# Computed Mutation Rounds Against a YARHG Domain-Containing Protein from *Aerococcus*

Target, YARHG domain-containing protein: MPLAEAIALSDWERFWLKAAFERKAKQFQEEGYPEIRSQDIEAYFTTYAWKKEKPKRIRQKRQAVNALTANDYFDYAYLEASTLSVPKLDDMDISNLL

Starting binder: SFEKFIEEELDELEEFVENIVEYLDEAVAAASGEDKEELKKKVEKKKKLLEKIKHYYEKRIRQSKSPEEAEDILETALEDMFKYL

Co-folded model of the target and the binder:
């Protein structure tokens, strides 16, 4: 699967958000999804959720991470899997998303 | 209320400082040999500086007149404190 280009986060934002991603991943693992890692949570936000609409404030970013549910995460994962099984003709855009 | 919002902002500032301190302490714990003692001294100096910076920004957040002003000050504080690492 070609990777979408992640939005940029400043160094201090990445530092502060890392704790939130780790807490969410641990929460999902405790809910029965041991395969989910903090980098999966980060990728969800930086390549998908925040590409659609990026919160202006770090407080809003942290709140979005805290509010993420397993259902929301897997709805995205299912949608991505369904989209990838029927590739688009415009594959050149995929190379830009690496 | 606005007062509750300010307390939440101060709590976030405190939590950020605690995370920086934890990061610095982990760096000292990972160091070995002769470099560890020198790093420890440097980390203690940074912790003292961070406390002064935290108190400065706590005062500014408490003096803010709006949620937008408080958020601007908080984000400036986090960026400022991160620069001293």
């Amino acid at each position: 699967m070609p990777l979408a280009e992640a939005i940029a986060l400043s160094d201090w934002e990445r530092f502060w958000l890392k704790a939130a991603f780790e807490r969410k991943a641990k929460q999902f693992q405790e809910e029965g999804y041991p395969e989910i890692r903090s980098q999966d949570i980060e990728a969800y936000f930086t390549t998908y959720a925040w590409k659609k609409e990026k919160p202006k404030r770090i407080r809003q970013k942290r709140q979005a991470v805290n509010a993420l549910t397993a259902n929301d995460y897997f709805d995205y994962a299912y949608l991505e899997a369904s989209t990838l099984s029927v590739p688009k003709l415009d594959d050149m855009d995929i190379s830009n998303l690496l | 209320s606005f007062e509750k919002f300010i307390e939440e902002e101060l709590d976030e500032l405190e939590e950020f400082v605690e995370n920086i301190v934890e990061y610095l302490d982990e760096a000292v714990a990972a160091a070995s040999g002769e470099d560890k003692e020198e790093l420890k001294k440097k980390v203690e100096k940074k912790k003292k500086l961070l406390e002064k910076i935290k108190h400065y920004y706590e005062k500014r957040i408490r003096q803010s007149k709006s949620p937008e002003e408080a958020e601007d000050i908080l984000e400036t504080a986090l960026e400022d404190m991160f620069k001293y690492l």

All structures and binding effects reported here are computed predictions; none has been measured.

## Round 1: E71D and D72Q

Both mutations fall on binder helix 3. In the parent, here the starting binder, E71 lies against the target's R57 and R59, and D72 forms a salt bridge with R57. The modeled complex suggests that E71D with D72Q, versus the parent, greatly loosens binding to the target. The parent stands. D71 still meets R57 and gains a salt bridge with R59, but Q72 hardly reaches R57. Losing a negative charge beside an arginine probably contributes.

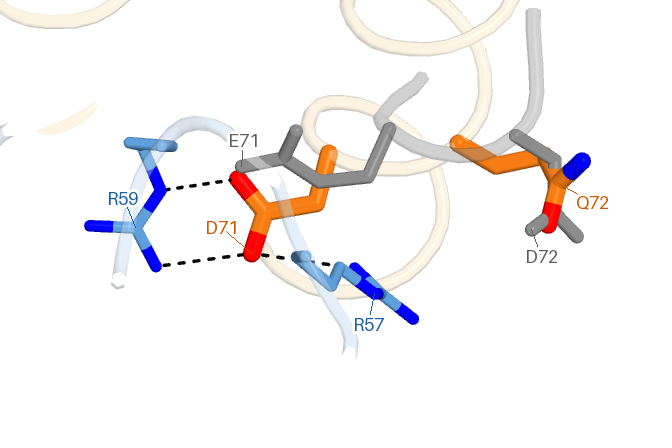
E71D and D72Q near target R57 and R59, with the old side chains in gray, the new ones in orange and the target's residues in blue. Each close-up shows one of several predicted models, with close polar atoms joined by dashes; the description keeps to bonds found in a majority of the models.

## Round 2: E9R and L78V

On helix 1, binder E9 forms a salt bridge with the target's R59. On helix 3, L78 rests against the target's W12. The outcome of E9R with L78V for engagement of the target is predicted to be a severe loss, and the parent is kept. The model gives no reliable placement for this variant, so its contacts cannot be read. One likely problem is that R9 would set positive charge against R59.

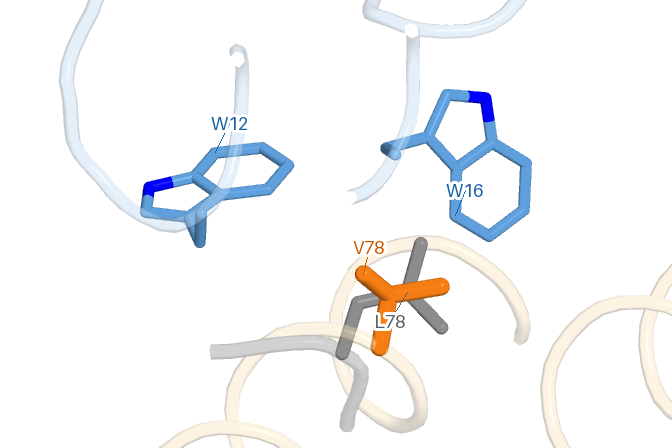
L78V near target W12 and W16.

## Round 3: F16W and F82R

Two binder phenylalanines change. F16, on helix 1, packs against the target's F15 and W16; F82, on helix 3, packs against the target's D11, W12 and F15. The complex formed by the target and the binder bearing F16W and F82R is likely far looser than with the parent, which remains in place. Again no trustworthy pose emerges. A charged arginine is probably a poor substitute for phenylalanine among aromatic residues, though F16W may share the blame.

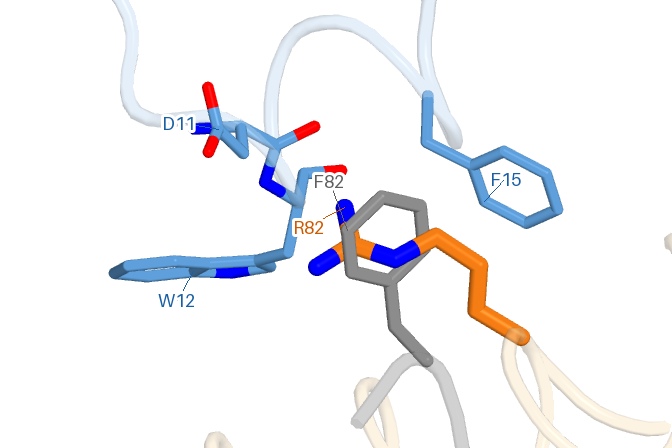
F82R near target D11, W12 and F15.

## Round 4: E71K and E79D

Both positions are on helix 3: E71 lies along the target's R57 and R59, while E79 touches the target's W12. Relative to the parent, E71K with E79D makes the predicted interaction with the target much weaker. Neither mutation is kept. The variant's pose is too uncertain to give contacts, but a lysine at 71 would likely be repelled by the two arginines. The part played by E79D is unresolved.

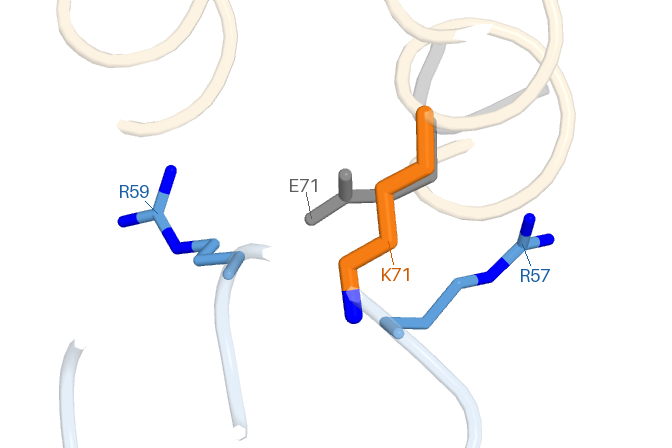
E71K, laid onto the parent's pose, near target R57 and R59.

## Round 5: L78F and E79K

These helix 3 neighbors, L78 and E79, both pack against the target's W12. Introducing L78F and E79K into the binder increases its predicted affinity for the target. Both are carried forward in a new parent. F78 now touches the target's W16 as well as W12, and K79 keeps its contact with W12. Elsewhere, binder E12 exchanges a hydrogen bond to W16 for a salt bridge with R59. The larger aromatic ring at 78 plausibly helps, but the two mutations are not separated.

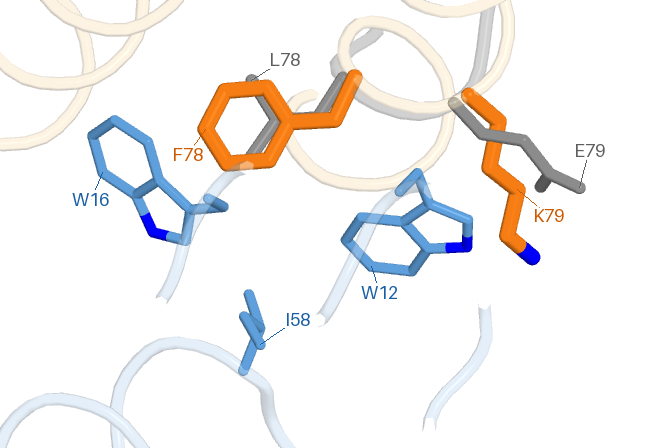
L78F and E79K near target W12, W16 and I58.

## Round 6: E15Y, F16T and I20L

All three changes are on helix 1. E15 packs on the target's W16 and forms a salt bridge with R62; F16 packs on the target's F15 and W16; I20 packs on F15. The modeled complex suggests that E15Y, F16T and I20L, versus the parent, loosen binding to the target by a wide margin. The parent stays. No dependable pose is available. Removing an acid near R62 and an aromatic ring near F15 and W16 could both contribute.

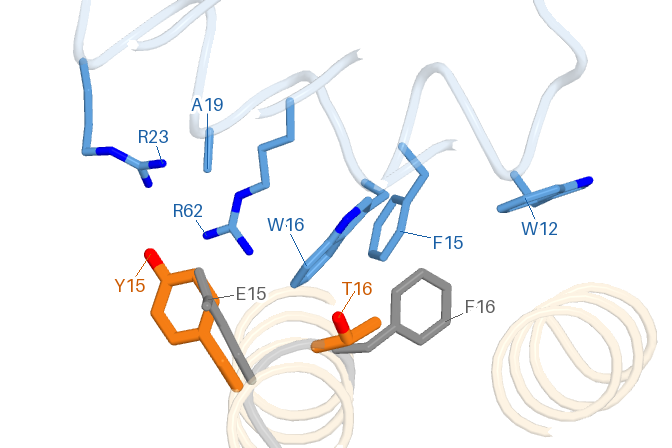
E15Y and F16T, laid onto the parent's pose, near target W12, F15, W16, A19, R23 and R62.

## Round 7: E8Y and E75V

Binder E8, on helix 1, forms a salt bridge with the target's R59. E75, on helix 3, packs on the target's W12 and I58, forms a salt bridge with R57 and hydrogen-bonds to the backbone of I58. The outcome of E8Y with E75V for engagement of the target is predicted to be a heavy loss, so the parent is retained. Y8 still packs on R59 and V75 on W12 and I58, but both salt bridges are gone. Uncharged side chains likely serve these arginines less well.

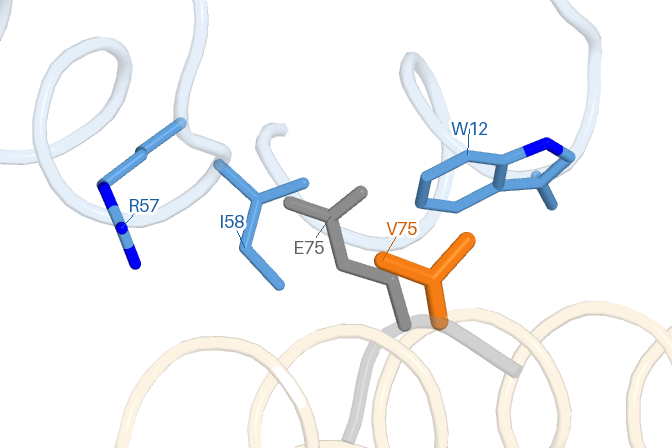
E75V near target W12, R57 and I58.

## Round 8: F5Y and F78I

F5, on helix 1, packs on the target's R59; F78, on helix 3, packs on W12 and W16. The complex formed by the target and the binder bearing F5Y and F78I is likely looser than with the parent, which goes forward unchanged. Y5 keeps its packing and adds a hydrogen bond to R59, whereas I78 keeps W12 but loses W16. Binder E12 also loses its salt bridge with R59. The smaller, non-aromatic side chain at 78 is a plausible cause.

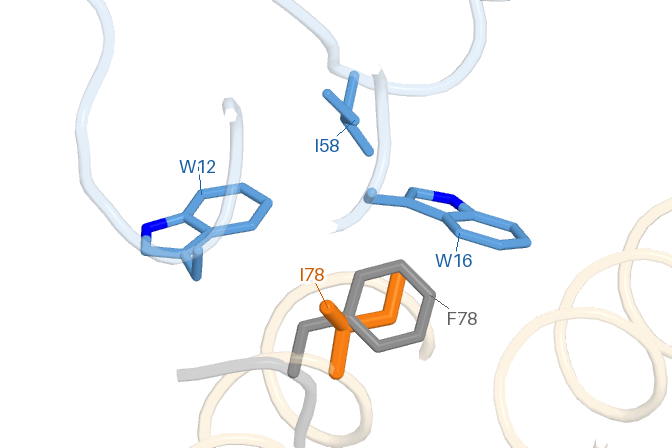
F78I near target W12, W16 and I58.

## Round 9: E12F, E15S and F82W

On helix 1, binder E12 and E15 both pack on the target's W16, with salt bridges to R59 and R62 respectively. On helix 3, F82 packs on the target's D11, W12 and F15. Relative to the parent, E12F, E15S and F82W make the predicted interaction with the target far weaker. None is kept. W82 holds the same three contacts, but F12 reaches only R62 and S15 grazes A19 and R23. Losing two acids from an arginine-rich surface probably matters.

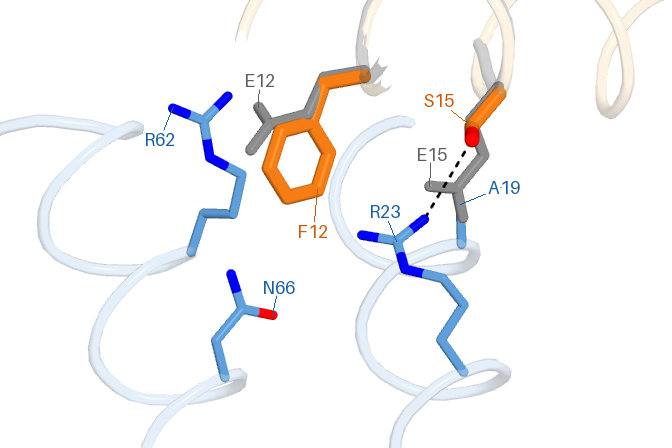
E12F and E15S, with the parent laid onto the new pose, near target A19, R23, R62 and N66.

## Round 10: E9K, E68F and F82L

E9, on helix 1, has its salt bridge with the target's R59. On helix 3, E68 only brushes R57, and F82 packs on D11, W12 and F15. Introducing E9K, E68F and F82L into the binder sharply decreases its predicted affinity for the target. The parent is unchanged. With no reliable pose, contacts offer no explanation; like charges at K9 and R59 are one likely difficulty.

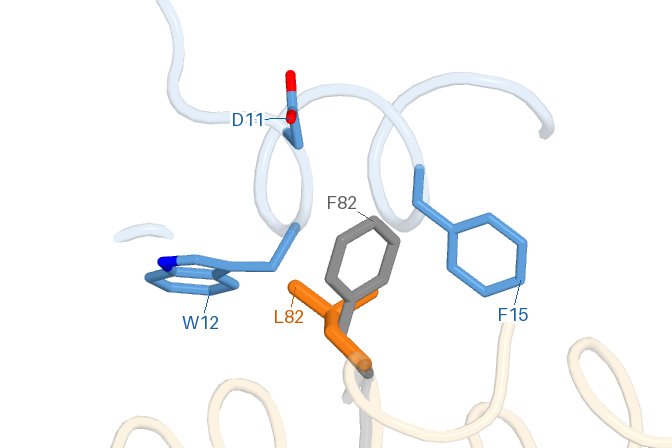
F82L, laid onto the parent's pose, near target D11, W12 and F15.

## Round 11: E8A, E71A and D72E

Binder E8 and D72 form salt bridges with the target's R59 and R57 respectively, while E71 packs on both arginines. The modeled complex suggests that E8A, E71A and D72E, versus the parent, loosen binding to the target. The parent continues. A8 makes only a backbone hydrogen bond to R59, A71 touches R57 alone, and E72 has no stable contact. E9 picks up a salt bridge with R57, but the two alanines leave less negative charge overall, a probable weakness.

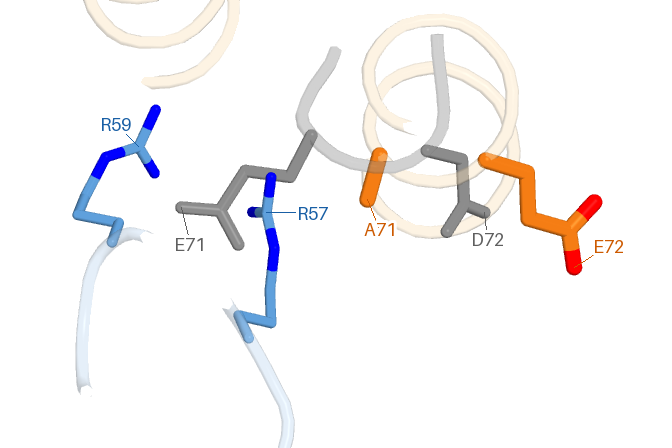
E71A and D72E near target R57 and R59.

## Round 12: P67E and D80E

Neither P67 nor D80, both on helix 3, has a steady contact with the target. The outcome of P67E with D80E for engagement of the target is predicted to be an improvement, and both mutations enter the new parent. E67 and E80 make no steady contact either, so the interface does not explain the gain.

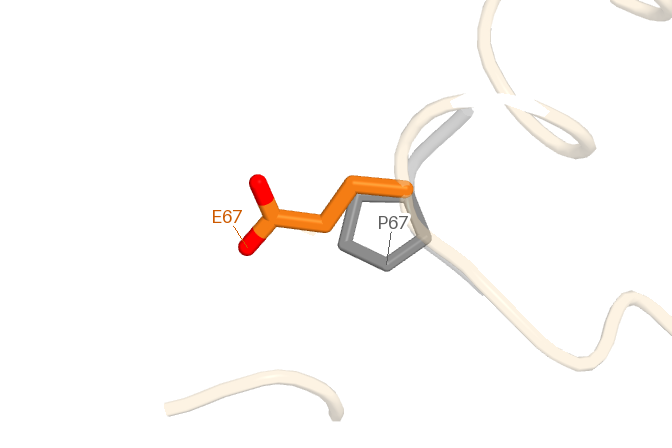
P67E, with no target residue close enough to be drawn.

## Round 13: E71D and E75D

E71 packs on the target's R57 and R59 and forms a salt bridge with R57. E75 packs on W12 and I58, with a salt bridge to R57 and a hydrogen bond to the backbone of I58. The complex formed by the target and the binder bearing E71D and E75D is likely much looser than with the parent, which is kept. D71 bridges R59, but D75 retains only its R57 salt bridge. The shorter side chain at 75 may be the reason.

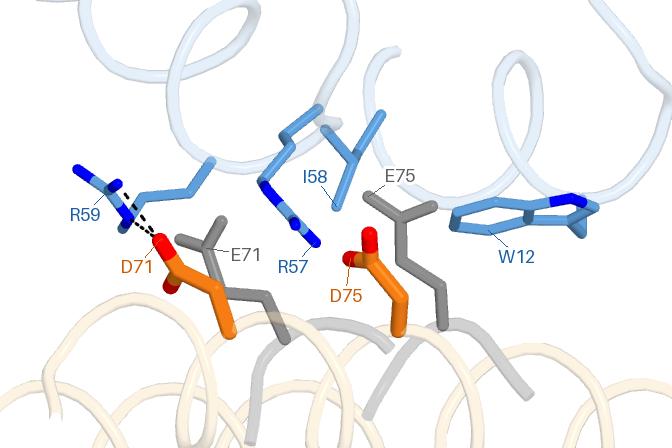
E75D and E71D near target W12, R57, I58 and R59.

## Round 14: E9V, N19L and E71D

On helix 1, E9 forms a salt bridge with the target's R59 and N19 packs on F15. On helix 3, E71 packs on R57 and R59 and bridges R57. Relative to the parent, E9V, N19L and E71D make the predicted interaction with the target stronger. All three are carried forward. V9 packs on R59, L19 stays on F15, and D71 forms a salt bridge with R59. That new bridge may offset the charge lost at 9, but credit belongs to the set.

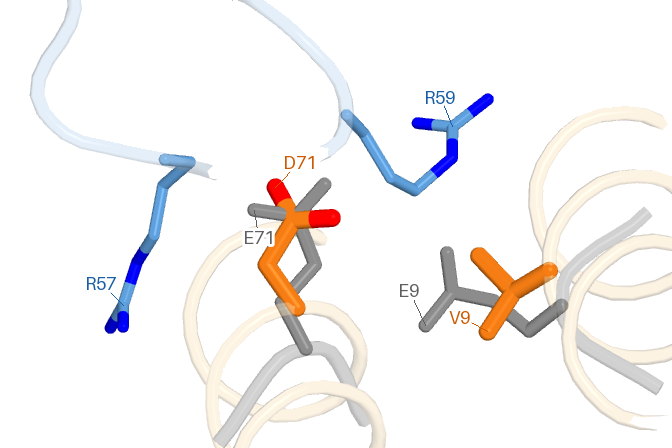
E71D and E9V near target R57 and R59.

## Round 15: Y23S and D72E

Y23, on helix 1, grazes the target's F15; D72, on helix 3, forms a salt bridge with R57. Introducing Y23S and D72E into the binder leaves its predicted affinity for the target about unchanged, and the parent stays as it is. S23 still only grazes F15, and E72 packs on R57. Keeping an acid at 72 plausibly preserves much of the original chemistry.

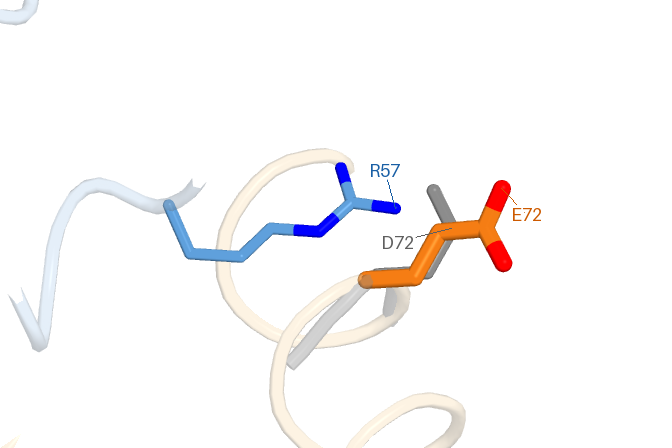
D72E near target R57.

## Round 16: K4G and E7Q

K4 and E7, on helix 1, have no steady contact with the target. The modeled complex suggests that K4G with E7Q, versus the parent, does not appreciably change binding to the target. The parent is retained. G4 and Q7 also stay clear of the target, consistent with little effect.

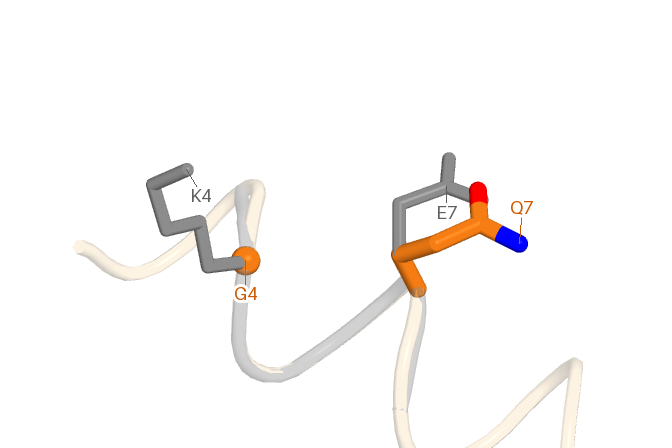
K4G and E7Q, with no target residue close enough to be drawn.

## Final Design

The overall best is the parent from round 14, carrying E9V, N19L, P67E, E71D, L78F, E79K and D80E. It is predicted to bind far more tightly than the starting binder, with a confidently modeled interface.

Final binder: SFEKFIEEVLDELEEFVELIVEYLDEAVAAASGEDKEELKKKVEKKKKLLEKIKHYYEKRIRQSKSEEEADDILETAFKEMFKYL

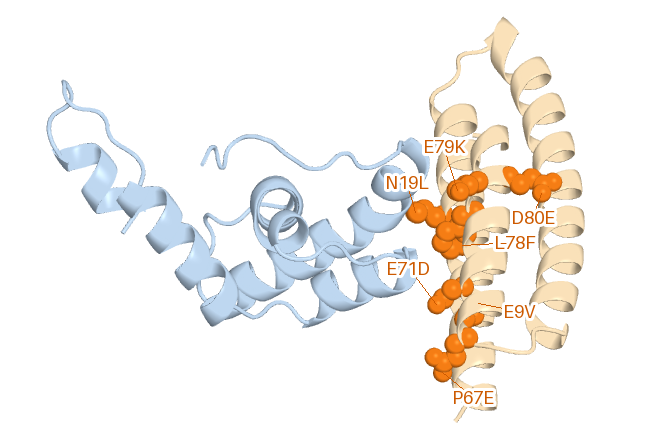
The whole final complex, with the target in pale blue, the binder in pale orange and the side chains that differ from the start as orange spheres.

## What This Target Wants from a Binder

The predictions favor two helices that combine acids for the target's arginines with apolar side chains for its aromatic residues.

Binder positions 8, 12, 15, 71, 72 and 75 face R57, R59 and R62, and acids suit them. Aspartate and glutamate both appear workable at 72. At 71, aspartate occurs in losing and winning combinations, so its neighbors matter. At 75, glutamate is the safer choice: valine and aspartate each appear in much weaker variants. Position 9 tolerates valine in the final combination, while lysine and arginine there accompany large losses.

Phenylalanines at 16, 78 and 82 cover the target's D11, W12, F15 and W16, joined by leucine at 19 and isoleucine at 20. Every replacement tried at 16 or 82 accompanies a large loss, even tryptophan, though never in isolation. At 78, phenylalanine is favored over the smaller valine and isoleucine, with the same caution.

The predictions therefore advise against adding positive charge at 9 or 71, or stripping acids from the arginine-facing surface. Lysine at 79, beside W12, is acceptable in the final design, so positive charge is not excluded everywhere. The benefit of P67E with D80E remains unexplained by contacts.